# Editing a nanobody against a Nocardia peptidase inhibitor

The target is a family I36 peptidase inhibitor from Nocardia, possibly a single domain of it.

Target sequence: MLSIGIAAGGAAFSAAPASALSSYDCPGGTFCGWDGRDGAGNMIVQVNANCVLHDIGNGGAGDQLTSYWNRTRKTVGLYDWMGDHWQLLASVADNKRGTLPHAADKKTDAVQVCI

Starting nanobody, numbered sequentially along the chain: QVQLQESGGGLVAAGGSLRLSCAASGNTIKNYFMGWYRQAPGKERELVASIEPLDGTDYADSVKGRFTISRDNAKNTVYLAMASLKPEDTAVYYCAARDVRKPTLDALSPSGMDYWGQGTQVTVSS

A model of the two together, with the target as the first chain:
Amino acid sequence: MLSIGIAAGGAAFSAAPASALSSYDCPGGTFCGWDGRDGAGNMIVQVNANCVLHDIGNGGAGDQLTSYWNRTRKTVGLYDWMGDHWQLLASVADNKRGTLPHAADKKTDAVQVCI
Amino acid sequence: QVQLQESGGGLVAAGGSLRLSCAASGNTIKNYFMGWYRQAPGKERELVASIEPLDGTDYADSVKGRFTISRDNAKNTVYLAMASLKPEDTAVYYCAARDVRKPTLDALSPSGMDYWGQGTQVTVSS
Repeated sequence: MLSIGIAAGGAAFSAAPASALSSYDCPGGTFCGWDGRDGAGNMIVQVNANCVLHDIGNGGAGDQLTSYWNRTRKTVGLYDWMGDHWQLLASVADNKRGTLPHAADKKTDAVQVCI
Repeated sequence: QVQLQESGGGLVAAGGSLRLSCAASGNTIKNYFMGWYRQAPGKERELVASIEPLDGTDYADSVKGRFTISRDNAKNTVYLAMASLKPEDTAVYYCAARDVRKPTLDALSPSGMDYWGQGTQVTVSS
């Protein structure tokens, strides 16, 4: 696999590769989002199931979300900031995972659990 | 723009049951997070049960297994079926709605709700 790390054999850091081939690496109880399709690429958001608004645009992760997995047991809303108001892009039911359609891809600026 | 009217409260003996209704008018509730809150004297208003537009439900620990929230979009009404009532369930029960097409800072807080009913009293005698 993935080697990385070093020659001595990534052996000390199994961290990278056990999941190098995996997609959708998301802890239970959270909502996760990635900048690649099908749970791949960089994880750009991981939020717990607290029912608050998570403004990922102000944290520098806005407009990157491409795929997701909702493990919060609540419905999650994905919102786009339109310059003067929020627009709901998608409602993601519990345990749903997948890749956003083109119309919603790379537009999410906030994630709200419990919608 | 949405008006909510609760009904079904009253006096009931411990162990008994009641069914509260929350009739909505002015707009359809299909895009609304709906909640039942209660407030006992001297206490803060607390969420009892909620139902999402996609029909996911949640309950306060103190009522799990005894209360059931449901929604009938055709009648624009939300219900709270309460069973095995206890004196500590005595409170004014409020129906509340939040439009999920826009986010709010804290989705379950009373301050996050857009519309409230006037409340209906539930009194459980021991």

All structures and outcomes here are computed predictions, not laboratory measurements.

## Around the target's C-terminus and Tyr79

Q: What happens with isoleucine in place of the binder's Glu52 and phenylalanine in place of its Pro103?

A: The pair brings a large predicted loss. Glu52 hydrogen-bonds to the target's Thr75 and rests against Ile115, while Pro103 nestles against target Leu53, Tyr79 and Trp86. The candidate cannot be placed reliably. Lost hydrogen bonds or an oversized ring could be responsible, and the start remains the running best.

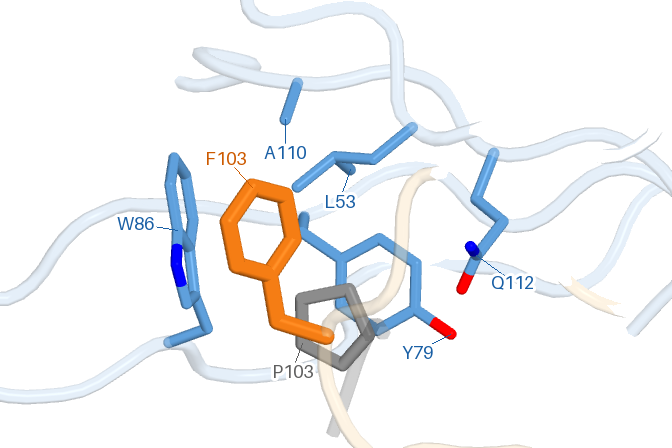
Phenylalanine (orange) in place of Pro103 (gray), overlaid near target Leu53, Tyr79 and Trp86 (blue). Here and below, any dashes link polar atoms that lie close in one sampled model; the description keeps to bonds found in a majority of the models.

Q: How does valine in place of Phe33, in the binder's CDR1, fare?

A: It is far inferior by the score. Phe33 only grazes the target's Cys114 and Ile115, yet with valine no dependable binding arrangement emerges. Such light contact does not explain the loss, though the ring may support neighboring binder loops.

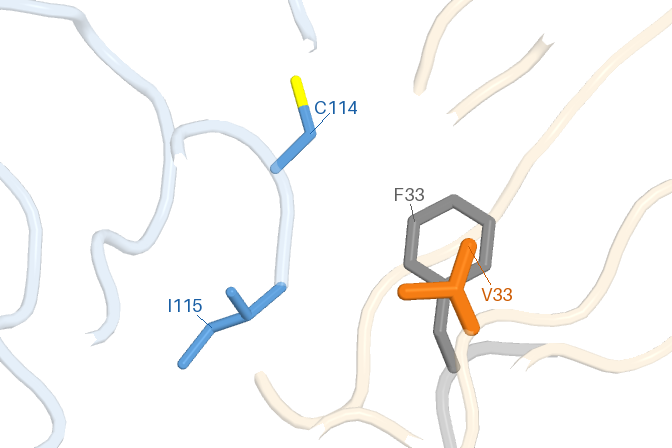
Valine in place of Phe33, with target Cys114 and Ile115.

Q: What about histidine in place of Arg98, in the binder's CDR3?

A: This is predicted to impair binding severely. Arg98 hydrogen-bonds to the backbone of target Cys114, and the candidate's position is uncertain. Shorter and usually uncharged, histidine probably cannot supply that bond.

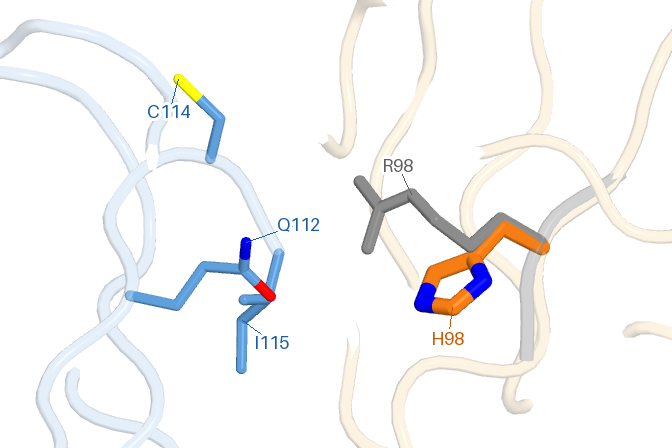
Histidine in place of Arg98, overlaid near target Gln112, Cys114 and Ile115.

## Along the target's strands and adjoining loops

Q: What follows from isoleucine in place of the binder's Leu105?

A: The edit is predicted to be deleterious. Leu105 forms a backbone-to-backbone hydrogen bond with target Leu53, which isoleucine merely brushes. Binder Ala107 also loses its backbone bond to target Cys51 and its packing against Cys51 and Cys114, although binder Leu54 gains contact with target Thr75 and Ser91. Branching close to the backbone may distort this stretch of CDR3.

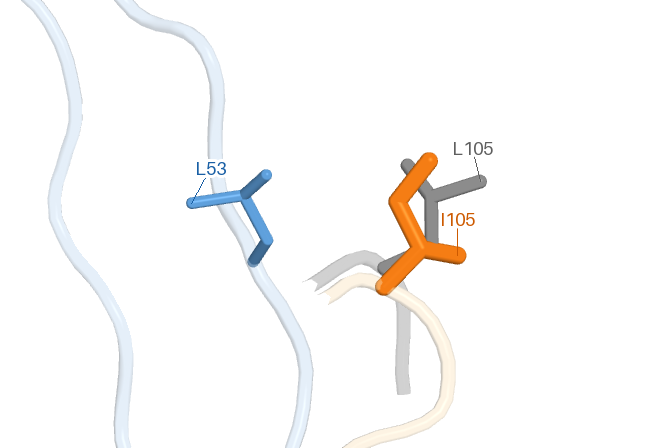
Isoleucine in place of Leu105, with target Leu53.

Q: How does aspartate in place of Glu52, in the binder's CDR2, compare?

A: A large predicted loss results. The hydrogen bonds to target Thr75 give way to an unresolved placement. Aspartate keeps the charge but is one carbon shorter, so it may hold that charge in an unsuitable spot.

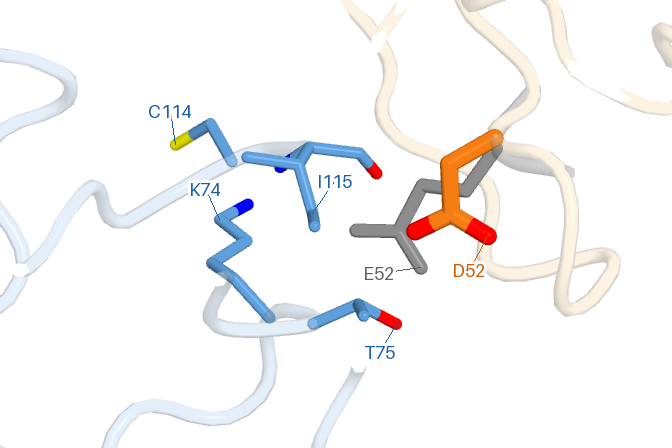
Aspartate in place of Glu52, overlaid near target Lys74, Thr75, Cys114 and Ile115.

Q: What comes of isoleucine in place of the binder's Val100, together with valine in place of its Thr104?

A: The pair is predicted to boost binding and becomes the running best. Ile100 keeps the backbone hydrogen bond to target Tyr79 and the packing on Ile115, and now reaches Leu88 too. Val104, like threonine, bonds to target Gln112 through its backbone. Added hydrophobic contact is a plausible cause, but neither edit is tested alone.

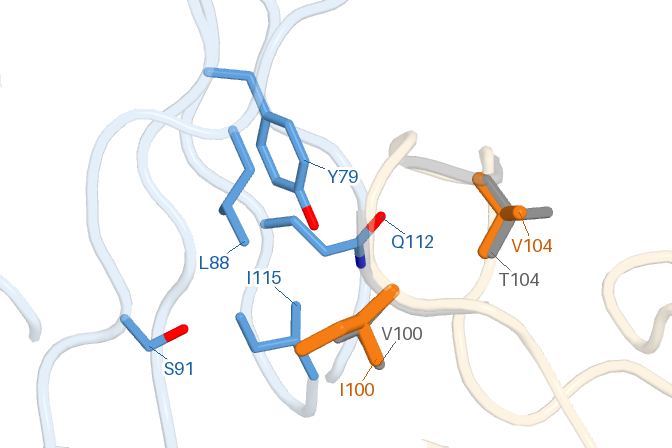
Isoleucine in place of Val100 and valine in place of Thr104, with target Tyr79, Leu88, Gln112 and Ile115.

## CDR2 beside target Lys74 and Thr75

Q: What is the effect of asparagine in place of the binder's Asp58?

A: It gives a predicted gain and is carried forward. A salt bridge with target Lys74 becomes a neutral hydrogen bond. The backbone of binder Thr57 also bonds to Lys74, and binder Glu52 gains packing against target Cys114. The benefit may come from the loop settling differently.

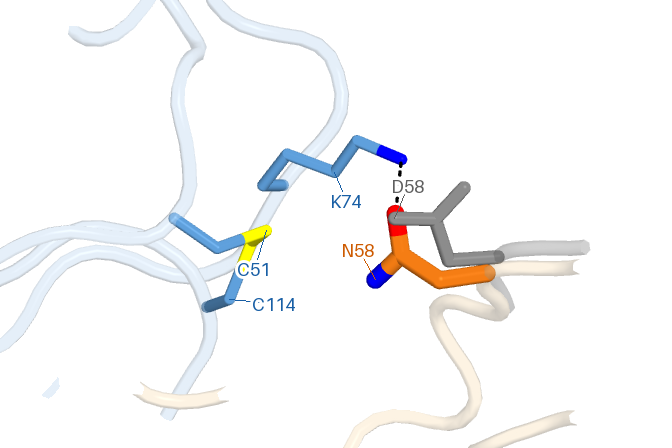
Asparagine in place of Asp58, with target Cys51, Lys74 and Cys114.

Q: And valine in place of the binder's Pro53?

A: This candidate is superior by the score and takes over as the running best. Proline hardly meets target Ile115, whereas valine packs against it and forms a backbone-to-backbone hydrogen bond. Proline has no amide hydrogen to donate, which may explain the difference. Binder Leu54 also gains contact with target Ser91, while the bond from binder Thr57 to target Lys74 disappears.

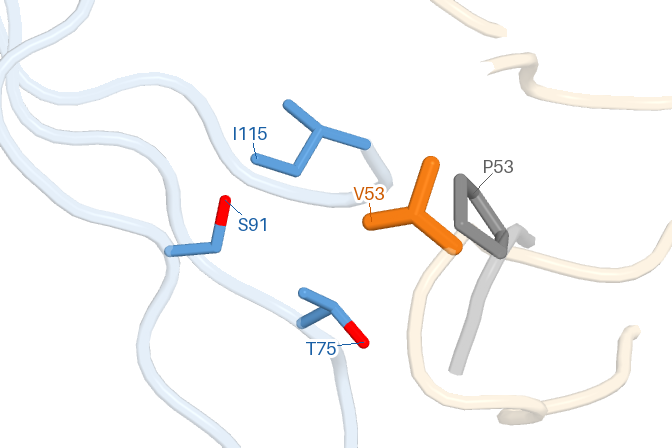
Valine in place of Pro53, with target Thr75, Ser91 and Ile115.

Q: What does serine in place of the binder's Glu52 do?

A: It is predicted to be neutral, so Glu52 stays. Serine still touches and hydrogen-bonds to target Thr75, but gives up the bond to its backbone and the packing on Lys74, Cys114 and Ile115. Binder Leu54 and Pro103 pick up contacts with target Val92 and Gln112, respectively. Well-placed hydrogen bonding may matter more here than charge or length, though aspartate was tried in an earlier background.

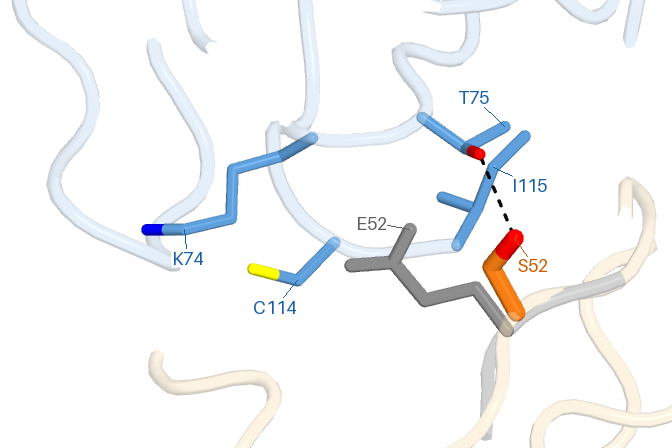
Serine in place of Glu52, with target Lys74, Thr75, Cys114 and Ile115.

Q: What if serine in place of the binder's Glu52 is combined with aspartate in place of its Asn58?

A: The candidate is about level by the score, and the running best stands. Ser52 again bonds to target Thr75, and binder Leu54 again meets target Val92. Asn58 by now only skims target Cys51 and Lys74, and aspartate restores the Lys74 salt bridge. Asparagine's earlier advantage therefore seems to depend on its neighbors.

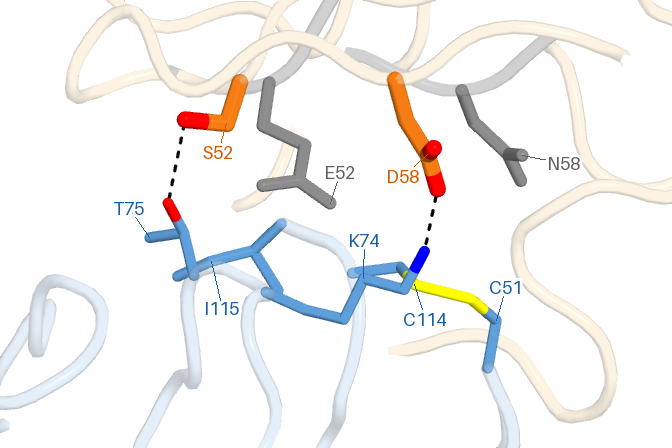
Serine in place of Glu52 and aspartate in place of Asn58, with target Cys51, Lys74 and Thr75.

## The CDR3 loop and the CDR2 tip

Q: How does asparagine in place of the binder's Asp106 fare?

A: It is predicted to diminish binding sharply. Asp106 only lightly touches target Cys51. With asparagine, the nanobody docks differently and this residue has no consistent target partner. The contacts leave the loss unexplained, but aspartate may help shape CDR3.

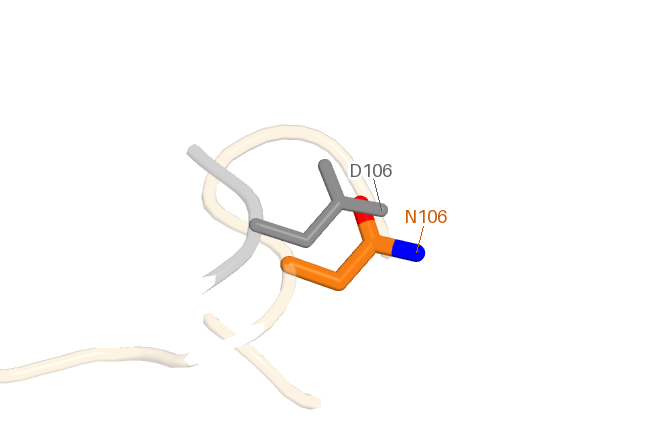
Asparagine in place of Asp106, overlaid, with no target residue near enough to draw.

Q: What happens with valine in place of the binder's Arg101?

A: The candidate is far inferior by the score. Arg101 lies loosely beside target Tyr79, Trp86 and Leu88, while valine meets target Lys107 in an altered binding arrangement. Arginine may help maintain the original orientation, though its faint contacts do not show how.

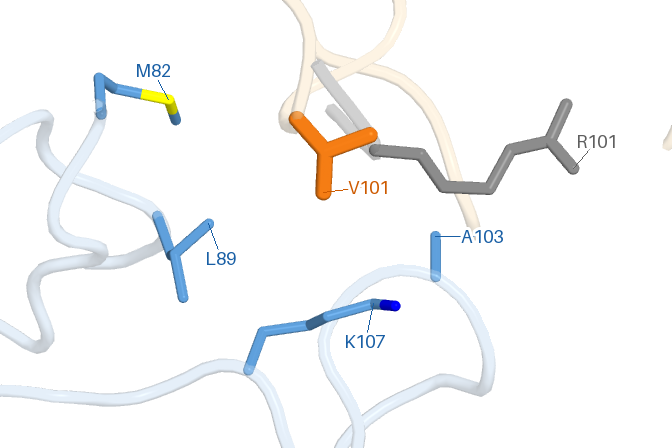
Valine in place of Arg101, overlaid near target Met82, Leu89, Ala103 and Lys107.

Q: What about glycine in place of the binder's Pro103, with phenylalanine in place of its Asp106?

A: Together they are predicted to be strongly deleterious, and no trustworthy complex emerges. Glycine removes the rigid ring that sits against target Leu53, Tyr79 and Trp86, while phenylalanine puts hydrophobic bulk where a small acid skirts Cys51. Either could be responsible.

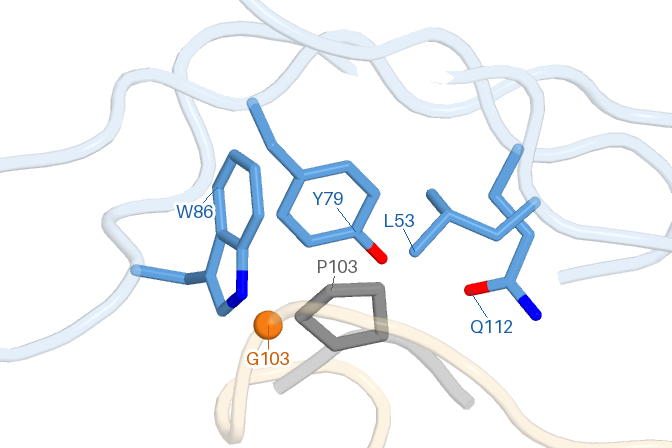
Glycine in place of Pro103, overlaid near target Leu53, Tyr79, Trp86 and Gln112.

Q: What results from glutamate in place of the binder's Asp106?

A: The predicted loss is large. The slight contact with target Cys51 gives way to an uncertain placement. Since asparagine roughly preserves size and glutamate preserves charge, this position appears to need both, perhaps to hold the loop's shape.

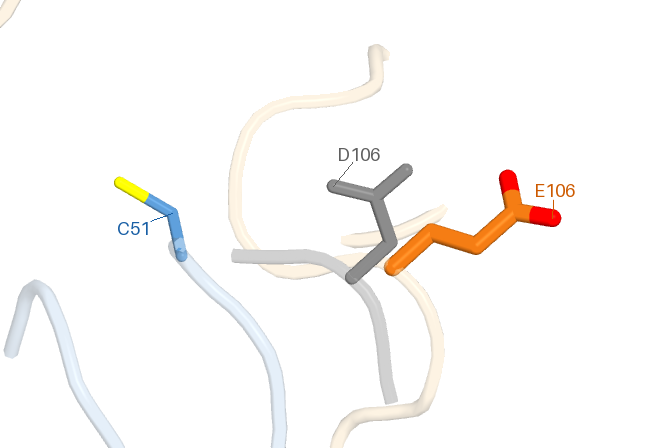
Glutamate in place of Asp106, overlaid near target Cys51.

Q: How does asparagine in place of the binder's Leu54 fare alongside asparagine in place of its Ile100?

A: The pair is predicted to impair binding and is not kept. Asn54 gains a hydrogen bond to target Thr75 and still packs on Thr75 and Ala93, but loses Ser91. Asn100 retains its contacts with target Tyr79 and Ile115 but loses Leu88. Binder Val53 newly touches target Thr75, and binder Thr57 regains its bond to target Lys74. These additions apparently cannot offset reduced hydrophobic packing, though neither edit is isolated.

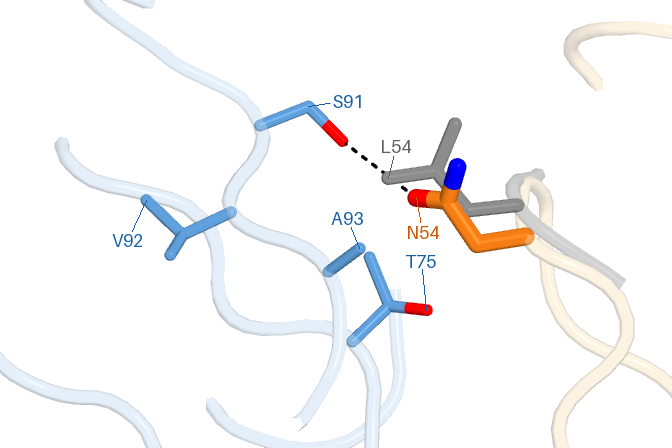
Asparagine in place of Leu54, with target Thr75, Ser91, Val92 and Ala93.

## The resulting design

The overall best carries valine in place of Pro53, asparagine in place of Asp58, isoleucine in place of Val100 and valine in place of Thr104. It is far superior to the start by the score, and its interface is predicted with confidence.

Final sequence: QVQLQESGGGLVAAGGSLRLSCAASGNTIKNYFMGWYRQAPGKERELVASIEVLDGTNYADSVKGRFTISRDNAKNTVYLAMASLKPEDTAVYYCAARDIRKPVLDALSPSGMDYWGQGTQVTVSS

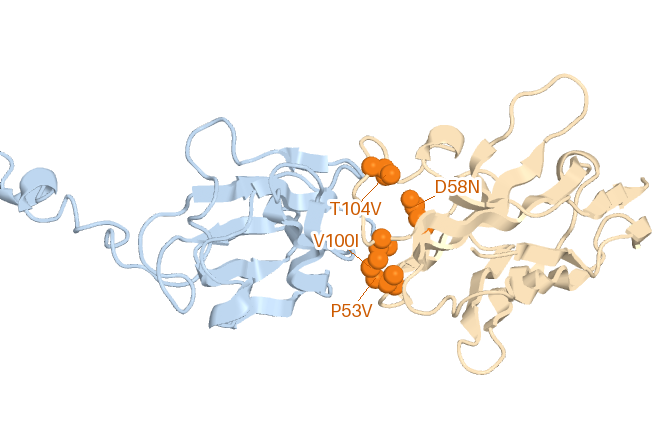
The final complex, with the target pale blue, the binder pale orange and side chains that differ from the start as orange spheres.

## What this target wants

The predictions favor an interface rich in backbone hydrogen bonds. Binder Val53, Ile100, Val104, Leu105 and Ala107 use their backbones to engage target Ile115, Tyr79, Gln112, Leu53 and Cys51, respectively, and binder Arg98 reaches the backbone of target Cys114.

Around these bonds, they favor nonpolar side chains on the binder: Phe33 and Val53 at the target's C-terminus, Leu54 near its Ala93, Ile100 against its Leu88, and Pro103 against its Tyr79 and Trp86. Binder position 52 accepts glutamate or serine as a partner for target Thr75. Position 58 suits asparagine, with aspartate comparable alongside Ser52.

On the binder, the predictions argue against aspartate at 52, proline at 53, histidine at 98, isoleucine at 105, and asparagine at both 54 and 100 together. They also favor keeping Phe33, Arg101 and Asp106, whose light contacts understate the predicted cost of replacing them.